# Designing a minibinder for a bacterial arginine repressor

The target was a bacterial arginine repressor: MTGERGLTVLSKRSRQQLIRNVVLQQRVGTQLELVNTLRALGCDVTQATVSRDMRELGLKKNRDSMGRPCYTLPDNEQRRDPEAACGRMLREFATAVVHAQNLVVVKSEVGTAPGLGRVIDQLEHELIVGCVAGDDTVLIVTVGTDEAVQVSDYLKKLGG

The starting binder was: MEEIKTLEDAVEYLERNGVYVYRYYDKNFEDRESLFVALLSALLATGNKELKERVIEIYQREQ

Co-folded model of the target and the binder:
Amino acid sequence: MTGERGLTVLSKRSRQQLIRNVVLQQRVGTQLELVNTLRALGCDVTQATVSRDMRELGLKKNRDSMGRPCYTLPDNEQRRDPEAACGRMLREFATAVVHAQNLVVVKSEVGTAPGLGRVIDQLEHELIVGCVAGDDTVLIVTVGTDEAVQVSDYLKKLGG
Amino acid sequence: MEEIKTLEDAVEYLERNGVYVYRYYDKNFEDRESLFVALLSALLATGNKELKERVIEIYQREQ
């Protein structure tokens, strides 16, 4: 399969990172589906290489919400991508992210703060003690004043 | 796409359209391959075949 000039050989590190991202973002039911997805992304891979990568990454065969077979990352990586979920909510609904002392305040469209609070909690960020959501405001308590700056910057970057 | 000439152009385009590329960036690796993988990962959700092919083409020219 070398007739087209649109395929790239990636390093092992990058290829495995791409496999993680594919498995986290879409259902992959078979090894061949993963190979085809990587090739559609322009990557020059063999089925044997992908098979070894899947073993090294510890991919496990489970069932999705519809009962279909799918490959998932090990249990400590099986959670949804909480940063993607949080980033989407921030981009769509947040109007401001500011900090004061050890607090981060997220202002949002009316009625959207509870959903924002939930996705922020799902981050399980080590510098966040907890948060409470009103109707248009999420109040986030951080471990300290410097950490409020770090969390504020992190959330701004996450929401773009 | 004639306005997408570099990988960085693709990043700007995607971020203007609500797709945040740097979420997929490995902070320990600041190289072109890492940026390429981040772009591919971001493009998985978009279905934008034209931009995907353009990103692949740009990266291969850089090699």
């Amino acid at each position: 399969m070398t007739g087209e000039r649109g395929l790239t050989v990636l390093s092992k590190r990058s290829r495995q990172q791409l496999i993680r991202n594919v498995v986290l973002q879409q259902r992959v039911g078979t090894q061949l589906e993963l190979v085809n997805t990587l090739r559609a992304l322009g990557c020059d891979v063999t089925q044997a290489t992908v098979s070894r990568d899947m073993r090294e990454l510890g991919l496990k065969k489970n069932r999705d919400s519809m009962g279909r077979p799918c490959y998932t990352l090990p249990d400590n990586e099986q959670r949804r991508d909480p940063e993607a979920a949080c980033g989407r909510m921030l981009r769509e609904f947040a109007t401001a992210v500011v900090h004061a002392q050890n607090l981060v305040v997220v202002k949002s469209e009316v009625g959207t703060a509870p959903g924002l609070g939930r996705v922020i909690d799902q981050l399980e960020h080590e510098l966040i003690v907890g948060c409470v959501a009103g109707d248009d405001t999420v109040l986030i308590v951080t471990v300290g004043t410097d950490e409020a700056v770090q969390v504020s910057d992190y959330l701004k970057k996450l929401g773009g | 796409m004639e306005e997408i000439k570099t990988l960085e152009d693709a990043v700007e385009y995607l971020e203007r359209n609500g797709v945040y590329v740097y979420r997929y960036y490995d902070k320990n690796f600041e190289d072109r391959e890492s940026l390429f993988v981040a772009l591919l990962s971001a493009l998985l959700a978009t279905g934008n075949k034209e931009l995907k092919e353009r990103v692949i083409e740009i990266y291969q020219r850089e090699q």

All structures and binding effects described here were predicted, and none was measured.

1. Y25W and I56R together ranked about level with the starting binder, which remained the parent, the best design so far. Neither ring at loop position 25 kept steady contact with the target. In helix 3, I56 had rested against target L41 and G42, whereas arginine kept only G42 and added a hydrogen bond to the target's G6 backbone.

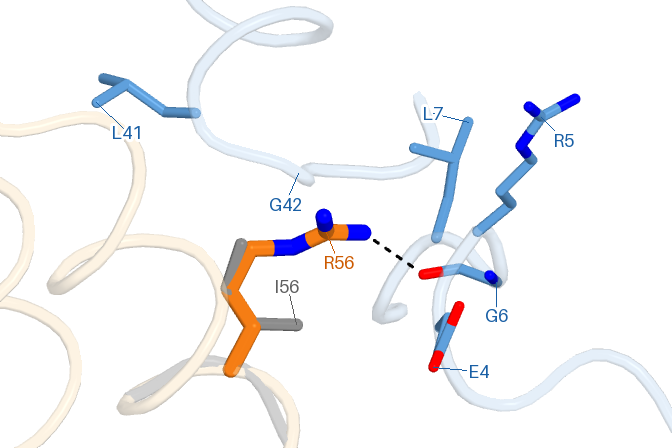
I56R near target G6, L41 and G42, with the old side chain gray, the new one orange and target residues blue. Here and below, any dashes link polar atoms that lie close in one sampled model; the text counts only contacts that most of the models share.

2. K27P left the ranking essentially unchanged and was not kept. Proline removes a positive charge and restricts the backbone, but this loop position made no lasting target contact with either side chain.

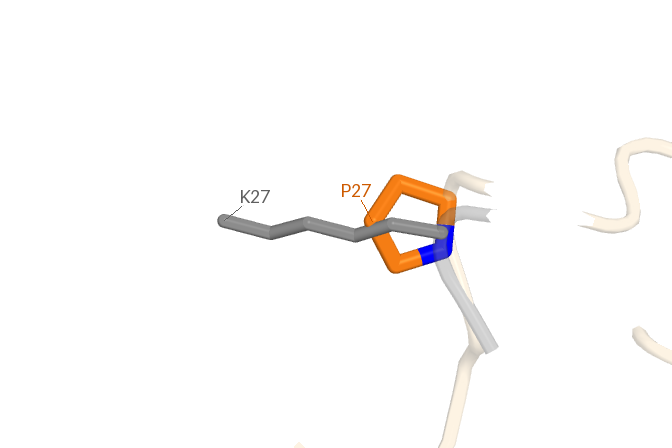
K27P, with no target residue near enough to show.

3. With L44R, the binder was predicted to bind far more weakly, and the substitution was dropped. L44, in helix 2, had nestled among target V22, Q25 and L41. A long, charged side chain may fit poorly on that partly hydrophobic patch, though the variant could not be placed reliably enough to tell.

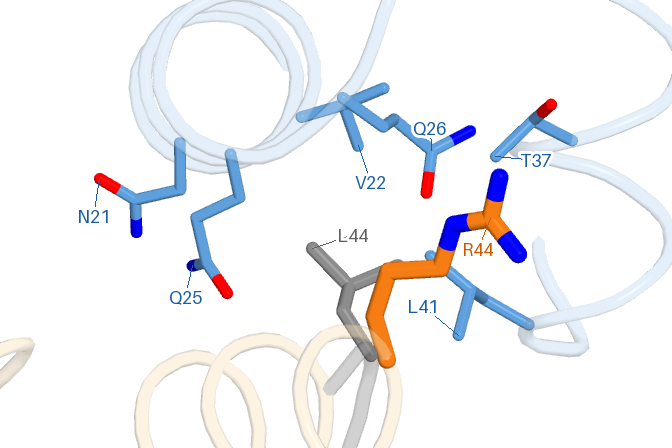
L44R overlaid on the parent's pose, near target V22, Q25 and L41.

4. K52L ranked higher and became the parent. In helix 3, lysine had leaned on target L41 and hydrogen-bonded to the backbone of target A40. Leucine gave up the bond but kept the packing, while binder L44 gained contact with target Q26. A nonpolar side chain plausibly made a better neighbor for L41.

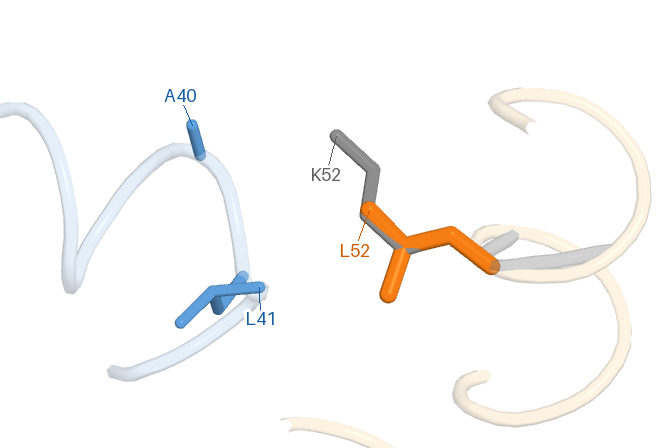
K52L beside target A40 and L41.

5. I56R, now tried alone on the L52 parent, was predicted to bind more tightly and was carried forward. Both side chains lay against target G42, and binder V37 picked up target Q17. These contacts did not clearly explain the gain, or its absence in design 1, which differed at positions 25 and 52.

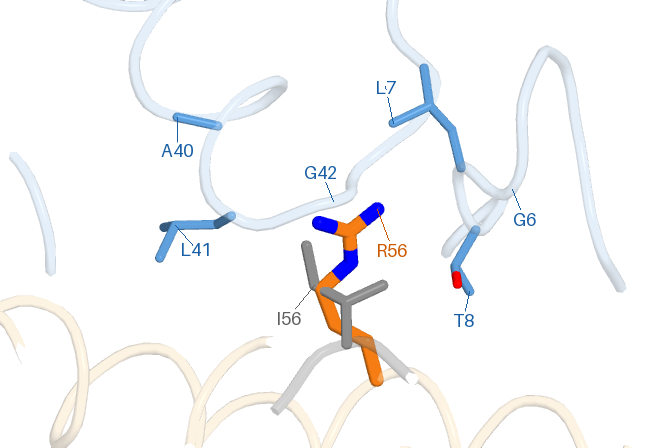
I56R with target G6, T8, L41 and G42.

6. F36S ranked far lower, so phenylalanine stayed. Its ring had reached from helix 2 to cover target T8 and L10, while serine held no steady contact. The likely cost was the loss of a broad nonpolar surface against this target loop, something a small hydroxyl side chain cannot supply.

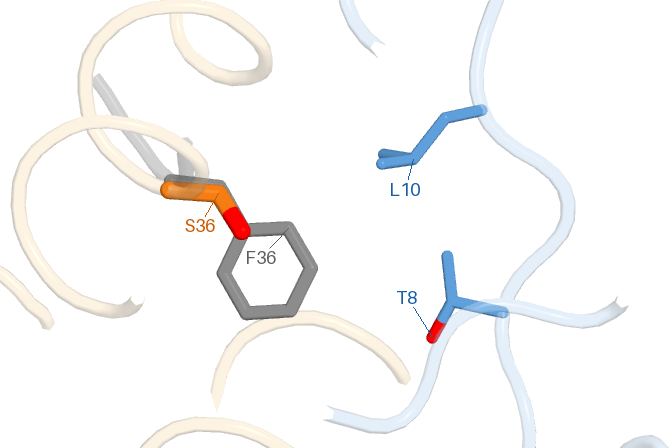
F36S next to target T8 and L10.

7. K27P, retried on the current parent, again made no real difference to the ranking and was set aside. The binder shifted on the target, but neither lysine nor proline engaged it consistently.

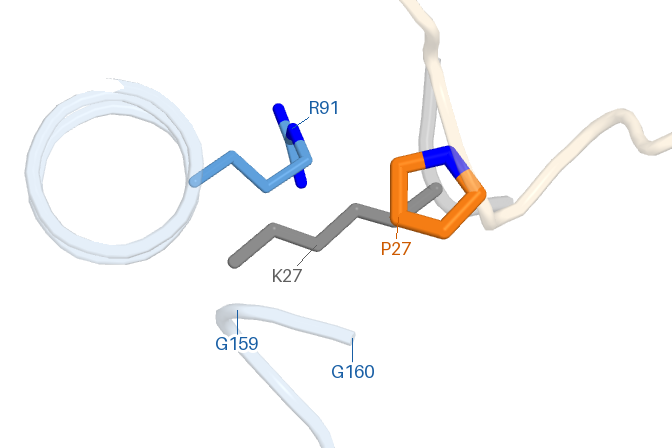
K27P with target R91, G159 and G160.

8. L44N was predicted to bind about as tightly as the parent, which was retained. Leucine had touched target V22, T37 and L41. Asparagine kept L41 and hydrogen-bonded to target Q25 and Q26, while the backbone of binder A45 lost its bond to Q25. The new polar contacts may have roughly repaid what was lost.

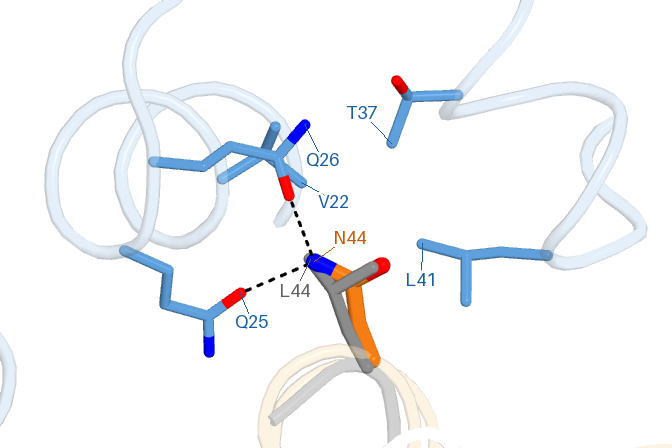
L44N among target V22, Q25, Q26, T37 and L41.

9. Pairing K27P with R56N produced a design that ranked higher, and both substitutions were kept. P27 made no steady contact. At position 56, packing against target G42 gave way to a hydrogen bond with the target's L41 backbone, and binder L40 gained contact with L41 too. Since K27P alone had been neutral on this parent, the short amide of N56 was the likelier source of the gain.

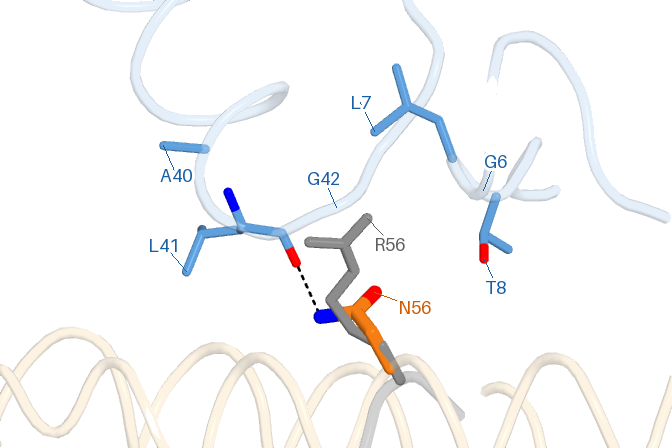
R56N near target A40, L41 and G42.

10. E33S ranked alongside the parent and was not adopted. The helix 2 glutamate had lain against target L10, S11 and S14, hydrogen-bonding to both serines and the S11 backbone. In a shifted pose, serine kept only the S14 bond. The full network was apparently dispensable, perhaps because its bonds only just offset the cost of taking a charge out of water.

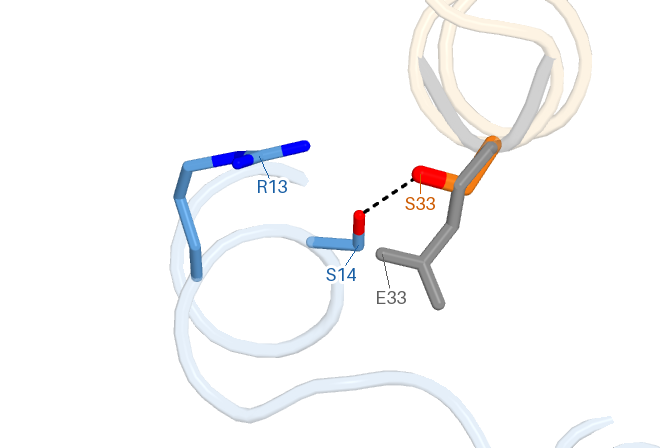
E33S beside target R13 and S14.

11. Repeating L44N on the new parent gave no appreciable change in rank, and leucine stayed. The pose moved, and packing against target V22 and Q25 was exchanged for hydrogen bonds to Q25 and Q26, with the L41 contact preserved. This patch seemed to accept either a hydrophobic side chain or a neutral amide of similar size.

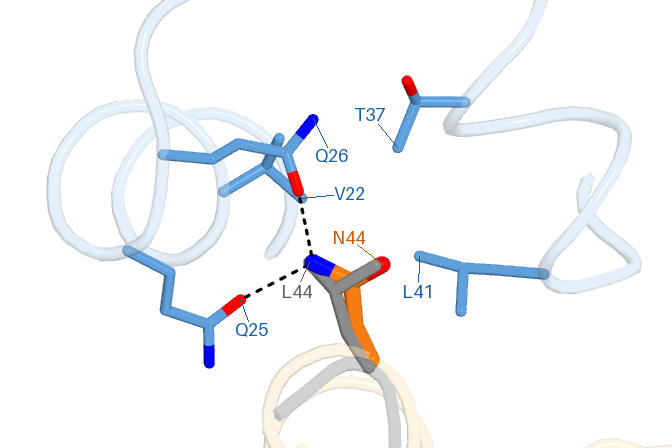
L44N with target V22, Q25, Q26, T37 and L41.

12. With L40I, predicted binding held steady, and the parent was unchanged. Although the binder shifted, isoleucine met target L18 and L41 from helix 2 just as leucine had. Hydrophobic character may have mattered more here than where the side chain branched.

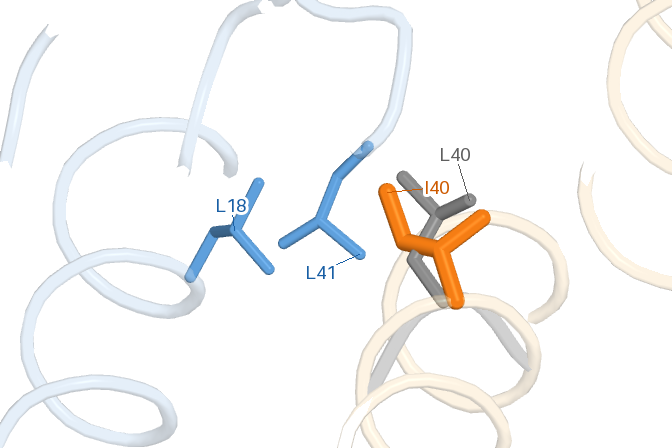
L40I next to target L18 and L41.

13. Y20N ranked about the same and was left out. This loop tyrosine had touched target K157 in the starting complex, but had no stable partner in the current parent. Asparagine found none either as the pose shifted, suggesting that the ring contributed little.

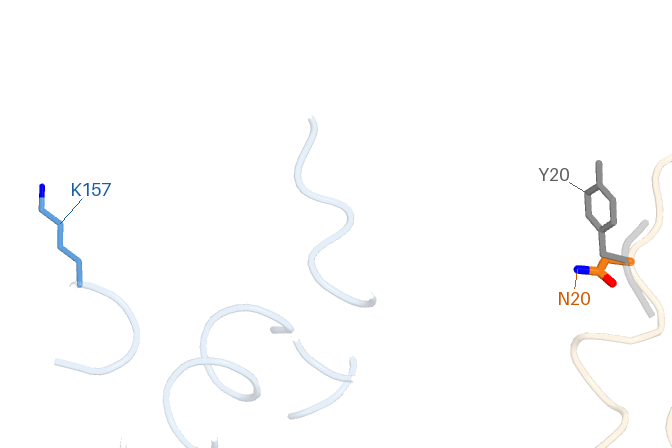
Y20N with target K157.

14. E33Y ranked far below the parent and was discarded. It removed the glutamate's bonds to target S11 and S14, and no trustworthy pose emerged for the variant. Because serine had been tolerated with only the S14 bond, a reasonable inference was that the bulky ring did not fit, or could not preserve even that bond.

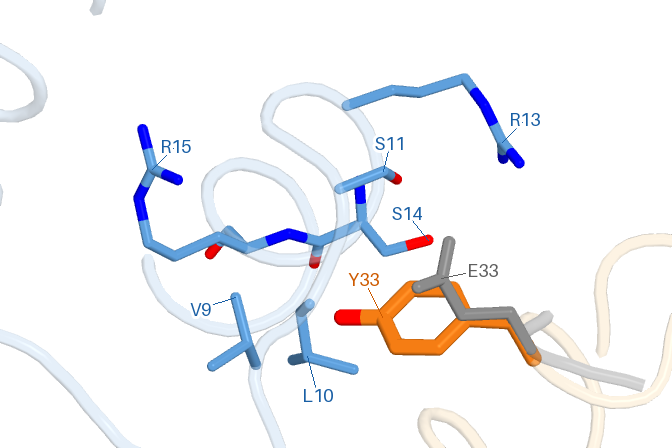
E33Y overlaid on the parent's pose, near target L10, S11, R13 and S14.

15. The combination of L40I and N56R was predicted to bind more weakly, and neither was kept. I40 retained target L18 and L41. Arginine replaced the bond to the target's L41 backbone with bonds to the G6 and A40 backbones, and lay against L41 and G42. Meanwhile the pose shifted, and binder F36 lost target T8. As L40I alone had been neutral, arginine was the likelier cause despite its added contacts.

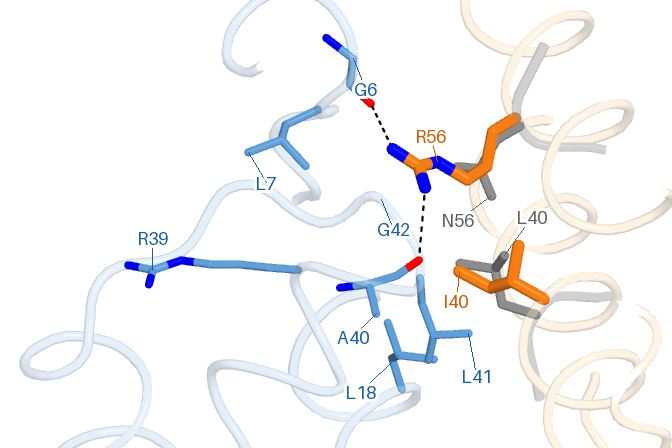
N56R and L40I with target G6, L18, A40, L41 and G42.

16. Y25W on its own ranked roughly even with the parent and was not carried forward. Neither tyrosine nor the larger tryptophan kept a hold on the target from this loop, which probably explains why ring size mattered so little. Binder V37 regained contact with target Q17, to no evident benefit.

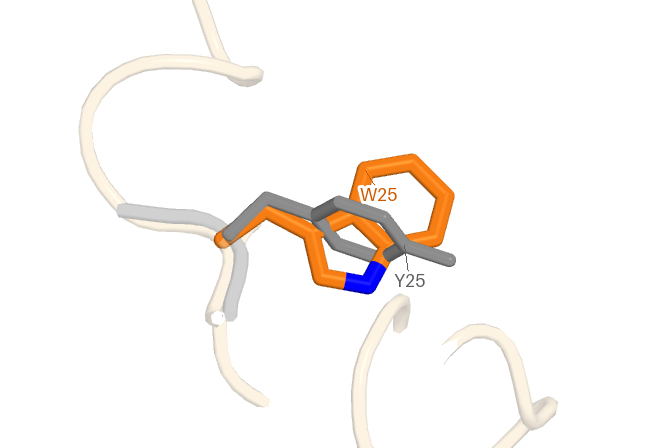
Y25W, with no target residue close enough to appear.

The best binder was design 9, which carried K27P, K52L and I56N relative to the start and ranked far higher than it, with a confidently predicted interface.

Its sequence was: MEEIKTLEDAVEYLERNGVYVYRYYDPNFEDRESLFVALLSALLATGNKELLERVNEIYQREQ

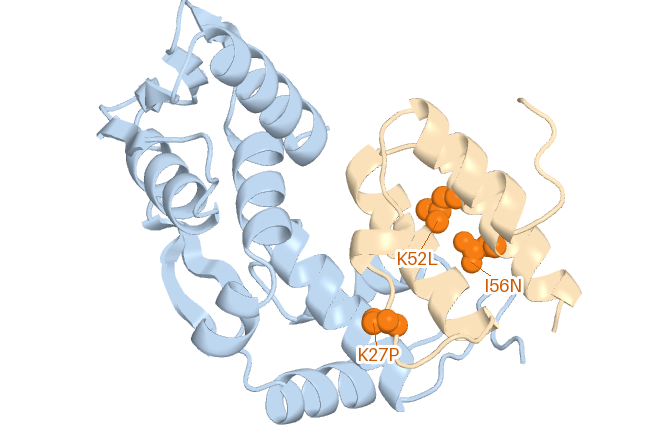
The final complex, with the target pale blue, the binder pale orange and the side chains of K27P, K52L and I56N as orange spheres.

For this target, the predictions favored an interface built around binder helix 2. Its hydrophobic face put F36 on target T8 and L10, V37 on L10, S14 and L18, and L40 on L18 and L41. Position 36 appeared to need nonpolar bulk, while position 40 accepted leucine or isoleucine. Position 44 worked with leucine or asparagine, and position 33 with glutamate or serine, both of which bonded to target S14. Binder S41 also hydrogen-bonded to target N21, and binder D31 formed a salt bridge with target R13, though neither these nor V37 was varied.

On helix 3, the predictions preferred leucine at 52 against target L41 and, most likely, asparagine at 56 bonding to that residue's backbone. The substitutions tried at binder loop positions 20, 25 and 27 mattered little on their own. The choices to avoid were a small polar residue like serine at 36, a long charged one like arginine at 44, and a bulky ring like tyrosine at 33.